The binder covered a surface made largely of loops on its target, a VapC family toxin of a type II toxin-antitoxin system from an unclassified Pseudomonas. The site brought together the target's N-terminus, a loop near its C-terminus, a little of a strand and some neighboring helical surface. Every structure and outcome described here came from a model's prediction, not from an experiment.

Target sequence: MVRSLFDTNILIDHLSGRPLAEQVIHAAHRPMISLITYMEVLVGAGDAKEADTLRHWMGQQFEVVPVSLDIAHEAVLLRQQRRIKLPDAIIWASARLAGAVLVTRNTKDFPETELGVRVQYHL

Starting binder, a nanobody (VHH): QLQLVESGGGLVQAGGSLRLSCTASGSPLLAGWFRQGPGKEREFVAVINWKSGETYYVDSVKGRFTISRDNAKNTLYLQMNSLKSEDTAVYYCAAEARTPRTIQRYWGKGTRVTVSS

Backbone model:
Amino acid sequence: MVRSLFDTNILIDHLSGRPLAEQVIHAAHRPMISLITYMEVLVGAGDAKEADTLRHWMGQQFEVVPVSLDIAHEAVLLRQQRRIKLPDAIIWASARLAGAVLVTRNTKDFPETELGVRVQYHL
Amino acid sequence: QLQLVESGGGLVQAGGSLRLSCTASGSPLLAGWFRQGPGKEREFVAVINWKSGETYYVDSVKGRFTISRDNAKNTLYLQMNSLKSEDTAVYYCAAEARTPRTIQRYWGKGTRVTVSS
Repeated sequence: MVRSLFDTNILIDHLSGRPLAEQVIHAAHRPMISLITYMEVLVGAGDAKEADTLRHWMGQQFEVVPVSLDIAHEAVLLRQQRRIKLPDAIIWASARLAGAVLVTRNTKDFPETELGVRVQYHL
Repeated sequence: QLQLVESGGGLVQAGGSLRLSCTASGSPLLAGWFRQGPGKEREFVAVINWKSGETYYVDSVKGRFTISRDNAKNTLYLQMNSLKSEDTAVYYCAAEARTPRTIQRYWGKGTRVTVSS
């Protein structure tokens, strides 16, 4: 099964108790997140105890993909070509360079006409 | 530039099988299939990671369709079994491949599959 790289909203849905988000994360083969998603989830922590819990969960559940120069270069081009925000461009570039499928609910910025973009549920 | 050429489409009876091929001019990162049925939008069918051979399928074809590739021939395959009338579509080969500057998506011209009842 091809690896999935989850955008931030999928993790937020899971943390909000959405069963469909839990199901797709659990079914994923060796799931990944961008360092950007890791940071965005931690920004939402209300205190240090919650931040520690989130760091532990993300470290156990996902491979966290750092932002290499190759990812940075691809993200710049995606930002320029698609006029998507730089955080989203980094997330997408991370999936592309890993040969992974980006799993998202955001078809506005990540259209399903892309071979490596999948929507696995709707809310 | 990566070029993709599909073949193997045709007329087949419901319950039958068909194998599509797509010859690539080089090695992609991801390769896969989309399809467009009459009066419908183009929809995803399956994708394979070229290096690892790992796959992903849309739910409607799981257990019936198998995507594969032959690295030596730079050829992508779609084995379609237990075909249904709703599988009638133009099937498009697609790929993502690295160029010196970026990663680009490429499409084939399509091959028609008609499933008769």

Residues were numbered sequentially along each chain, not by an antibody scheme. At the start, binder Leu30, Phe34 and Val47 were among the residues around target Leu115. Binder residues 54 to 56 ran alongside target Val2, while binder Thr102 and Ile103 met target Glu74 on a helix. Each round edited the reference, meaning the best design so far, and was judged against it.

## Round 1: V47L

With V47L applied, binding to the target was predicted to improve, and the variant became the reference. Binder Val47 had touched only target Leu115, whereas leucine, one carbon longer, also reached target Val2 and Val101. Binder Phe44 gained contact with target Leu115, though binder Glu96 lost its salt bridge to target Arg96. Fuller hydrophobic packing may have helped, at least in this background.

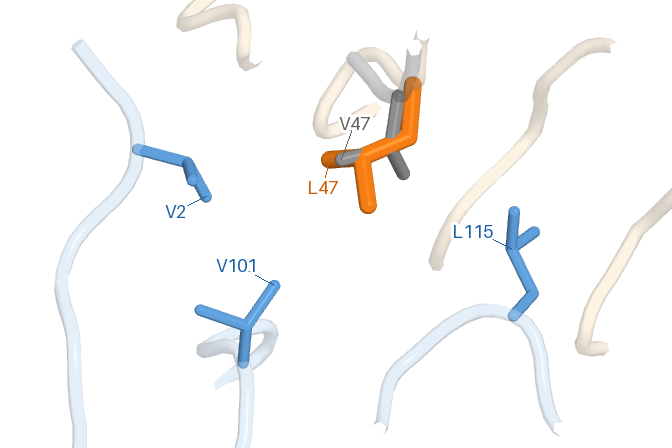
V47L beside target Val2, Val101 and Leu115, with the old side chain in gray, the new one in orange and target residues in blue. These views use one predicted model apiece and draw its polar contacts as dashes; the text goes by what most predictions agree on, which may be fewer bonds.

## Round 2: I103V

The computed verdict on I103V was that it mattered little, so the reference stood. Valine kept the backbone hydrogen bonds and packing with target Glu74 and Arg96 but lost target Leu97, which binder Arg98 now touched. Backbone bonds need no particular side-chain length, which may explain the tolerance.

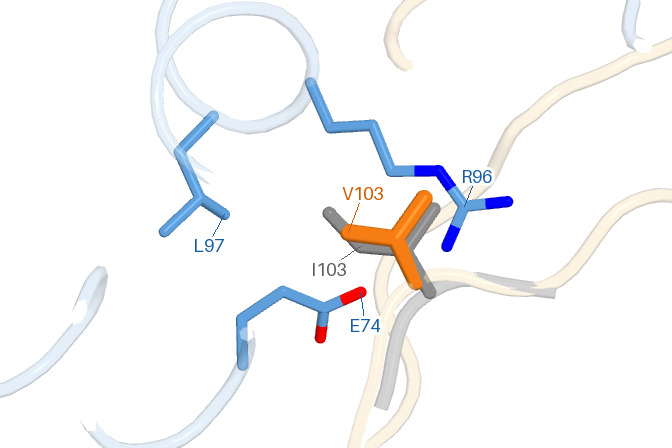
I103V with target Glu74, Arg96 and Leu97.

## Round 3: Y56H

Against this target, Y56H was modelled as unfavorable and was dropped. Histidine still lay against target Val2 and Arg118 but lacked tyrosine's hydrogen bond to target Gln120, probably because its smaller ring could not reach. Binder Phe44 also lost contact with target Leu115.

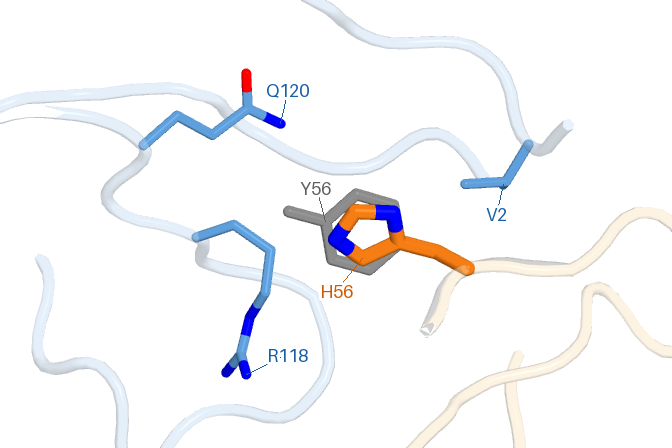
Y56H with target Val2, Arg118 and Gln120.

## Round 4: L47R

Between L47R and the reference, predicted binding favored the reference by a wide margin. Binder Leu47 had rested among target Val2, Val101 and Leu115; with arginine, the binder could not be placed reliably. There were no new contacts to interpret, but burying a long, charged side chain among nonpolar ones would plausibly be costly.

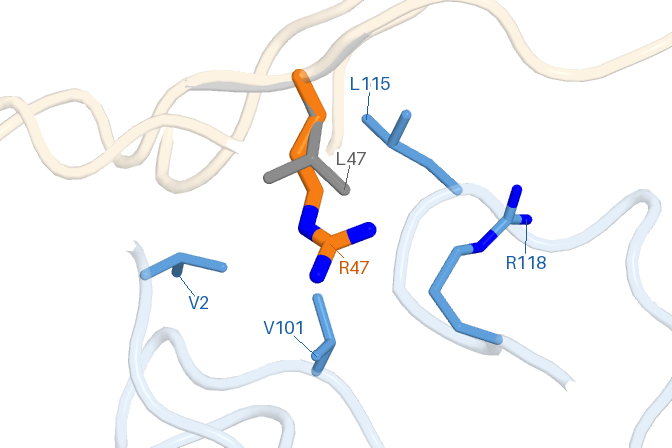
L47R laid onto the earlier design's pose, with target Val2, Val101, Leu115 and Arg118.

## Round 5: N49Y

With N49Y in place, expected binding fell sharply, and the edit was discarded. Binder Asn49 had hydrogen-bonded to the backbone of target Gly99, and the variant had no dependable bound arrangement. A small amide can approach a backbone closely, where an aromatic ring may have found no room.

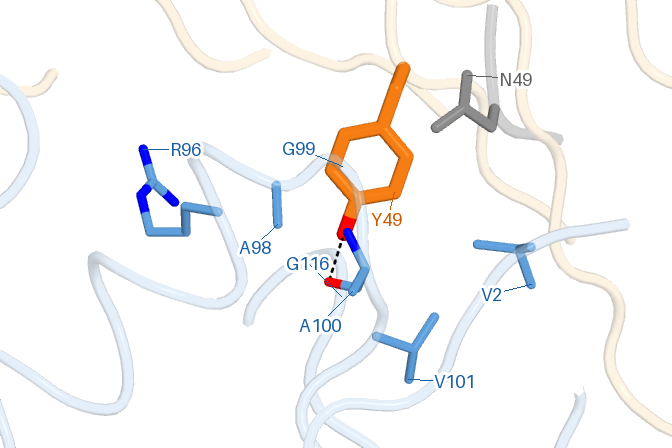
N49Y with nearby target residues, including Val2, Arg96, Gly99 and Val101.

## Round 6: Y56Q

The prediction judged Y56Q detrimental, so tyrosine stayed. Glutamine retained contact with target Val2 but neither packed against target Arg118 nor bonded to target Gln120, and binder Phe44 again lost target Leu115. Together with histidine, this suggested that polarity alone could not replace tyrosine's combination of a broad ring and a distant hydroxyl.

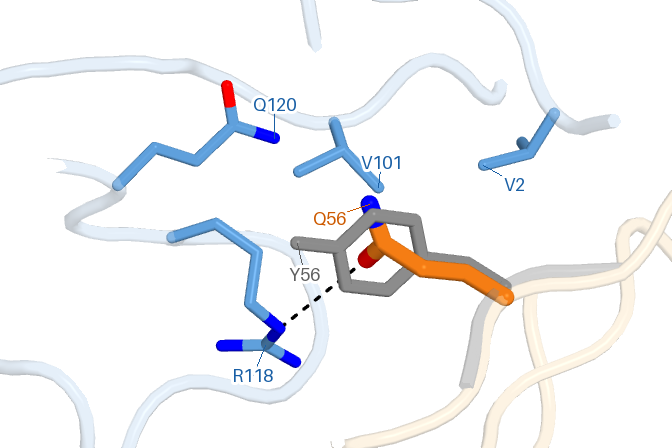
Y56Q with target Val2, Val101, Arg118 and Gln120.

## Round 7: L29I

L29I was computed to be favorable for this target and joined V47L in the reference. Binder Leu29 had only grazed target Arg96, and isoleucine brushed both that residue and target Gly99. Such light contacts did not explain the gain, although branching nearer the backbone might have influenced the shape of the binder's loop.

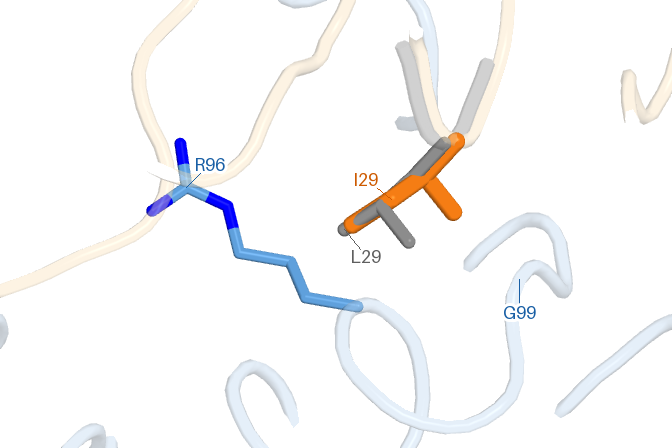
L29I with target Arg96 and Gly99.

## Round 8: R105E

R105E tied with the reference in predicted binding and was not kept. Binder Arg105 had hydrogen-bonded to the backbone of target Thr113. Glutamate bonded to the backbone of target Leu115 instead and packed against target Glu114, bringing two negative charges together. Binder Phe44 lost target Leu115 as well, so gains and costs may have cancelled.

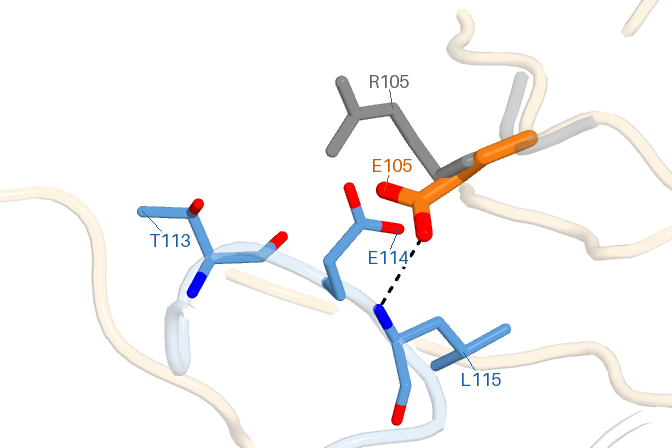
R105E with target Thr113, Glu114 and Leu115.

## Round 9: G32M

Once G32M was applied, modelled binding was greatly reduced, and the reference held. Binder Gly32 had made only glancing contact with target Leu115, and the methionine variant yielded no trustworthy complex. A glycine with little contact can still matter by leaving space, here perhaps for the target's loop.

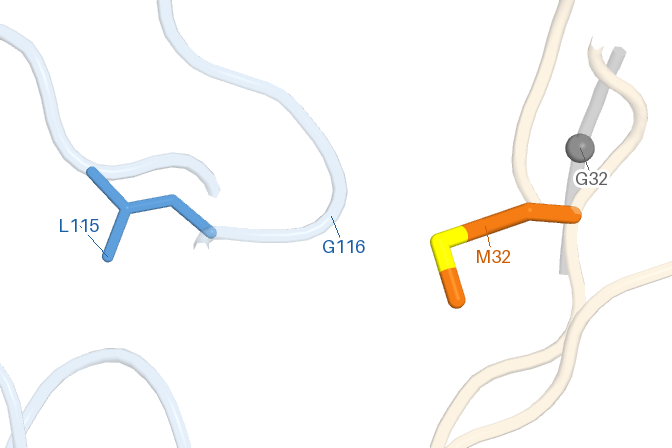
G32M with target Leu115 and Gly116.

## Round 10: R101Y

R101Y was rated inconsequential in the prediction and was left out. Binder Arg101 had skimmed target Glu74 and Leu77, while tyrosine skimmed only Leu77. Elsewhere, binder Arg98 gained a salt bridge to target Asp70, without evident net benefit. Position 101 appeared to lie at the rim of the interface.

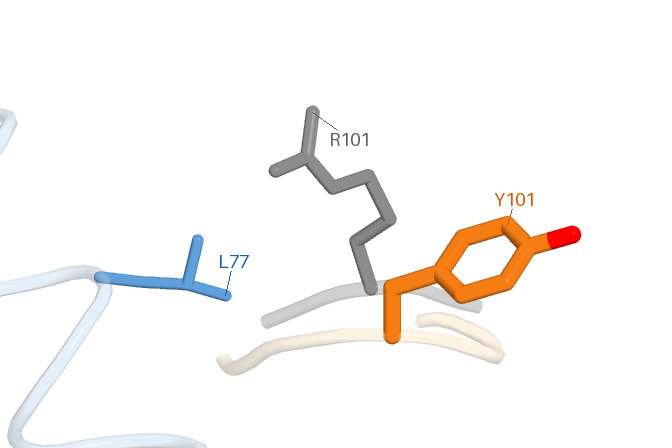
R101Y with target Leu77.

## Round 11: G32S+E96Q

For this target, G32S+E96Q was predicted to be strongly unfavorable, and neither edit was retained. In the reference, binder Gly32 lay just beside target Leu115, and binder Glu96 bonded to the backbone of target Gly116 near the like-charged target Glu114. The variant could not be positioned with confidence. Crowding at position 32 would agree with the methionine result, but neither edit was tested alone, so the loss could not be assigned.

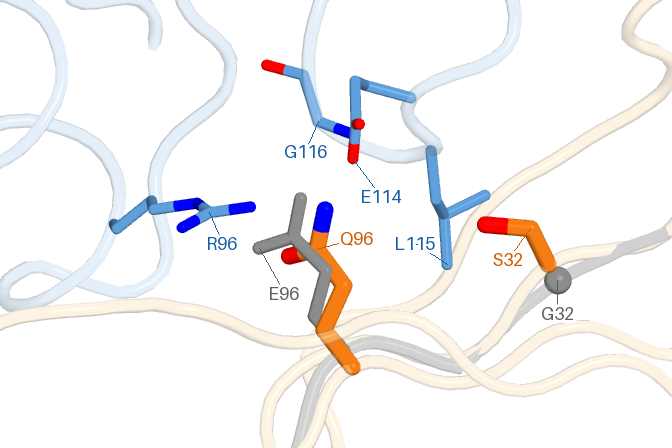
G32S+E96Q laid onto the earlier design's pose, with target Arg96, Glu114, Leu115 and Gly116.

## Round 12: I29W

I29W against the reference gave a large computed advantage to the reference, which stayed. Tryptophan packed against target Arg96, which isoleucine had only brushed. Binder Tyr56 gained target Val101, binder Ala94 gained target Leu115, and binder Glu96 formed a salt bridge with target Arg96.

However, binder Leu30, Phe44 and Leu47 lost their respective contacts with target Gly99, Leu115 and Val2. The bulky ring may have shifted how the binder sat, a reminder that new contacts need not add up to a better fit.

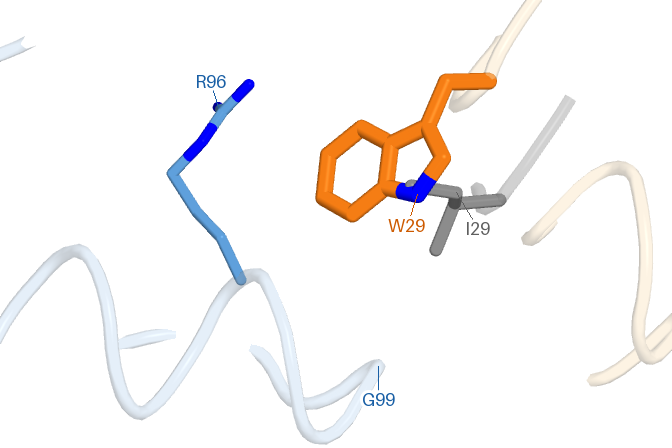
I29W with target Arg96 and Gly99.

## Round 13: R101I

With R101I applied, binding was expected to be maintained, and the reference was unchanged. Like tyrosine, isoleucine gave up arginine's faint contact with target Glu74 and kept one with target Leu77. Charged, aromatic and aliphatic residues had now fared alike, suggesting that this side chain contributed little.

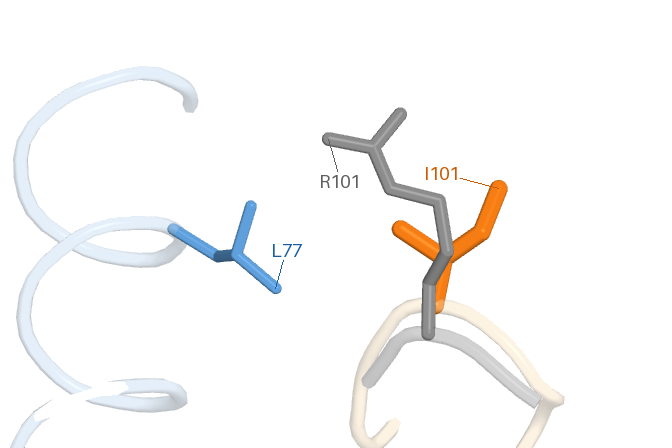
R101I with target Leu77.

## Round 14: R98S+R105Q

The modelled verdict on R98S+R105Q was beneficial, and both edits entered the reference. Binder Arg98 had lightly touched target Asp70 and Leu97, whereas serine made no lasting contact. Binder Gln105 kept the hydrogen bond to the backbone of target Thr113, added one to that of Leu115, and packed against target Glu114 and Leu115. Binder Glu96 traded its bond to target Gly116 for a salt bridge with target Arg96.

A neutral amide could plausibly follow this loop without the repulsion that glutamate faced. Still, the edits came together, so neither could take the credit alone.

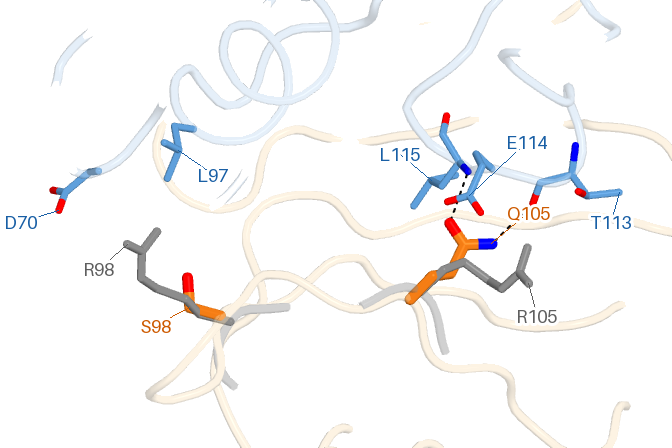
R98S+R105Q with target Asp70, Leu97, Thr113, Glu114 and Leu115.

## Round 15: L47V

L47V had no appreciable predicted effect on binding to the target, so leucine remained. Valine lost target Val2 and Val101 and kept target Leu115. Reversing the first edit thus did not reverse its benefit, suggesting that leucine's extra reach mattered less in this background. The contacts at position 47 did not explain the difference.

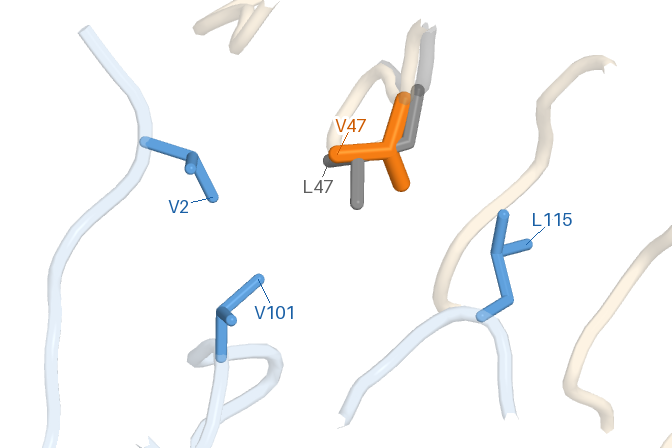
L47V with target Val2, Val101 and Leu115.

## Round 16: T55L

T55L and the reference came out level in computed binding, and threonine was kept. Both residues made the same backbone-to-backbone hydrogen bond with target Val2. Because that bond used no side-chain atoms, exchanging a polar group for a nonpolar one probably mattered little.

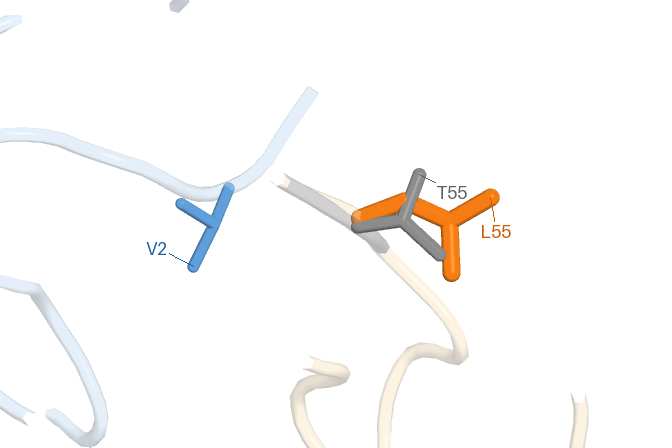
T55L with target Val2.

## The resulting design

The best design overall was the reference set in round 14, carrying L29I+V47L+R98S+R105Q. It ranked far above the start in the predictions, and its interface was modelled with confidence.

Final sequence: QLQLVESGGGLVQAGGSLRLSCTASGSPILAGWFRQGPGKEREFVALINWKSGETYYVDSVKGRFTISRDNAKNTLYLQMNSLKSEDTAVYYCAAEASTPRTIQQYWGKGTRVTVSS

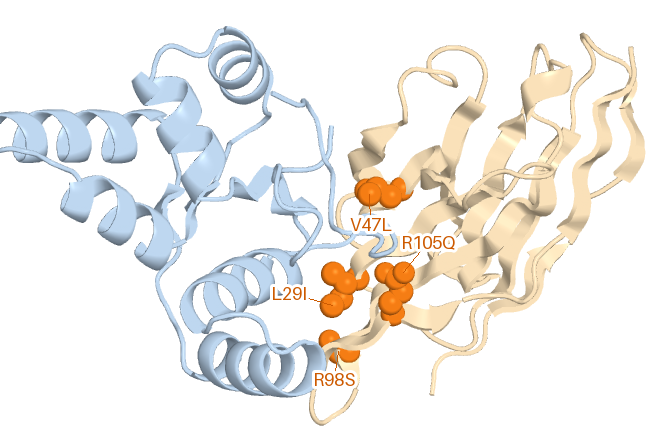
The whole final complex, with the target in pale blue, the binder in pale orange and the side chains that differ from the start as orange spheres.

The predictions favored a hydrophobic cradle for target Leu115, built from binder Leu30, Phe34, Phe44 and an aliphatic residue at 47, where leucine also reached target Val2 and Val101. Beside it, they favored tyrosine at binder position 56, spanning target Val2, Arg118 and Gln120, and a compact asparagine at 49, bonded to the backbone of target Gly99. They also preferred isoleucine at binder position 29, glycine at 32 and, as a pair, neutral Ser98 and Gln105 over the arginines.

Binder Glu54, Glu96 and Thr102 supplied polar links to target His29, Arg96 and Glu74, respectively, though none was tested alone. Binder positions 55 and 103 made their hydrogen bonds through the backbone and tolerated the replacements tried, as did position 101 at the rim. The predictions disfavored arginine in the hydrophobic patch at binder position 47, histidine or glutamine at 56, and bulky replacements at 29, 32 and 49.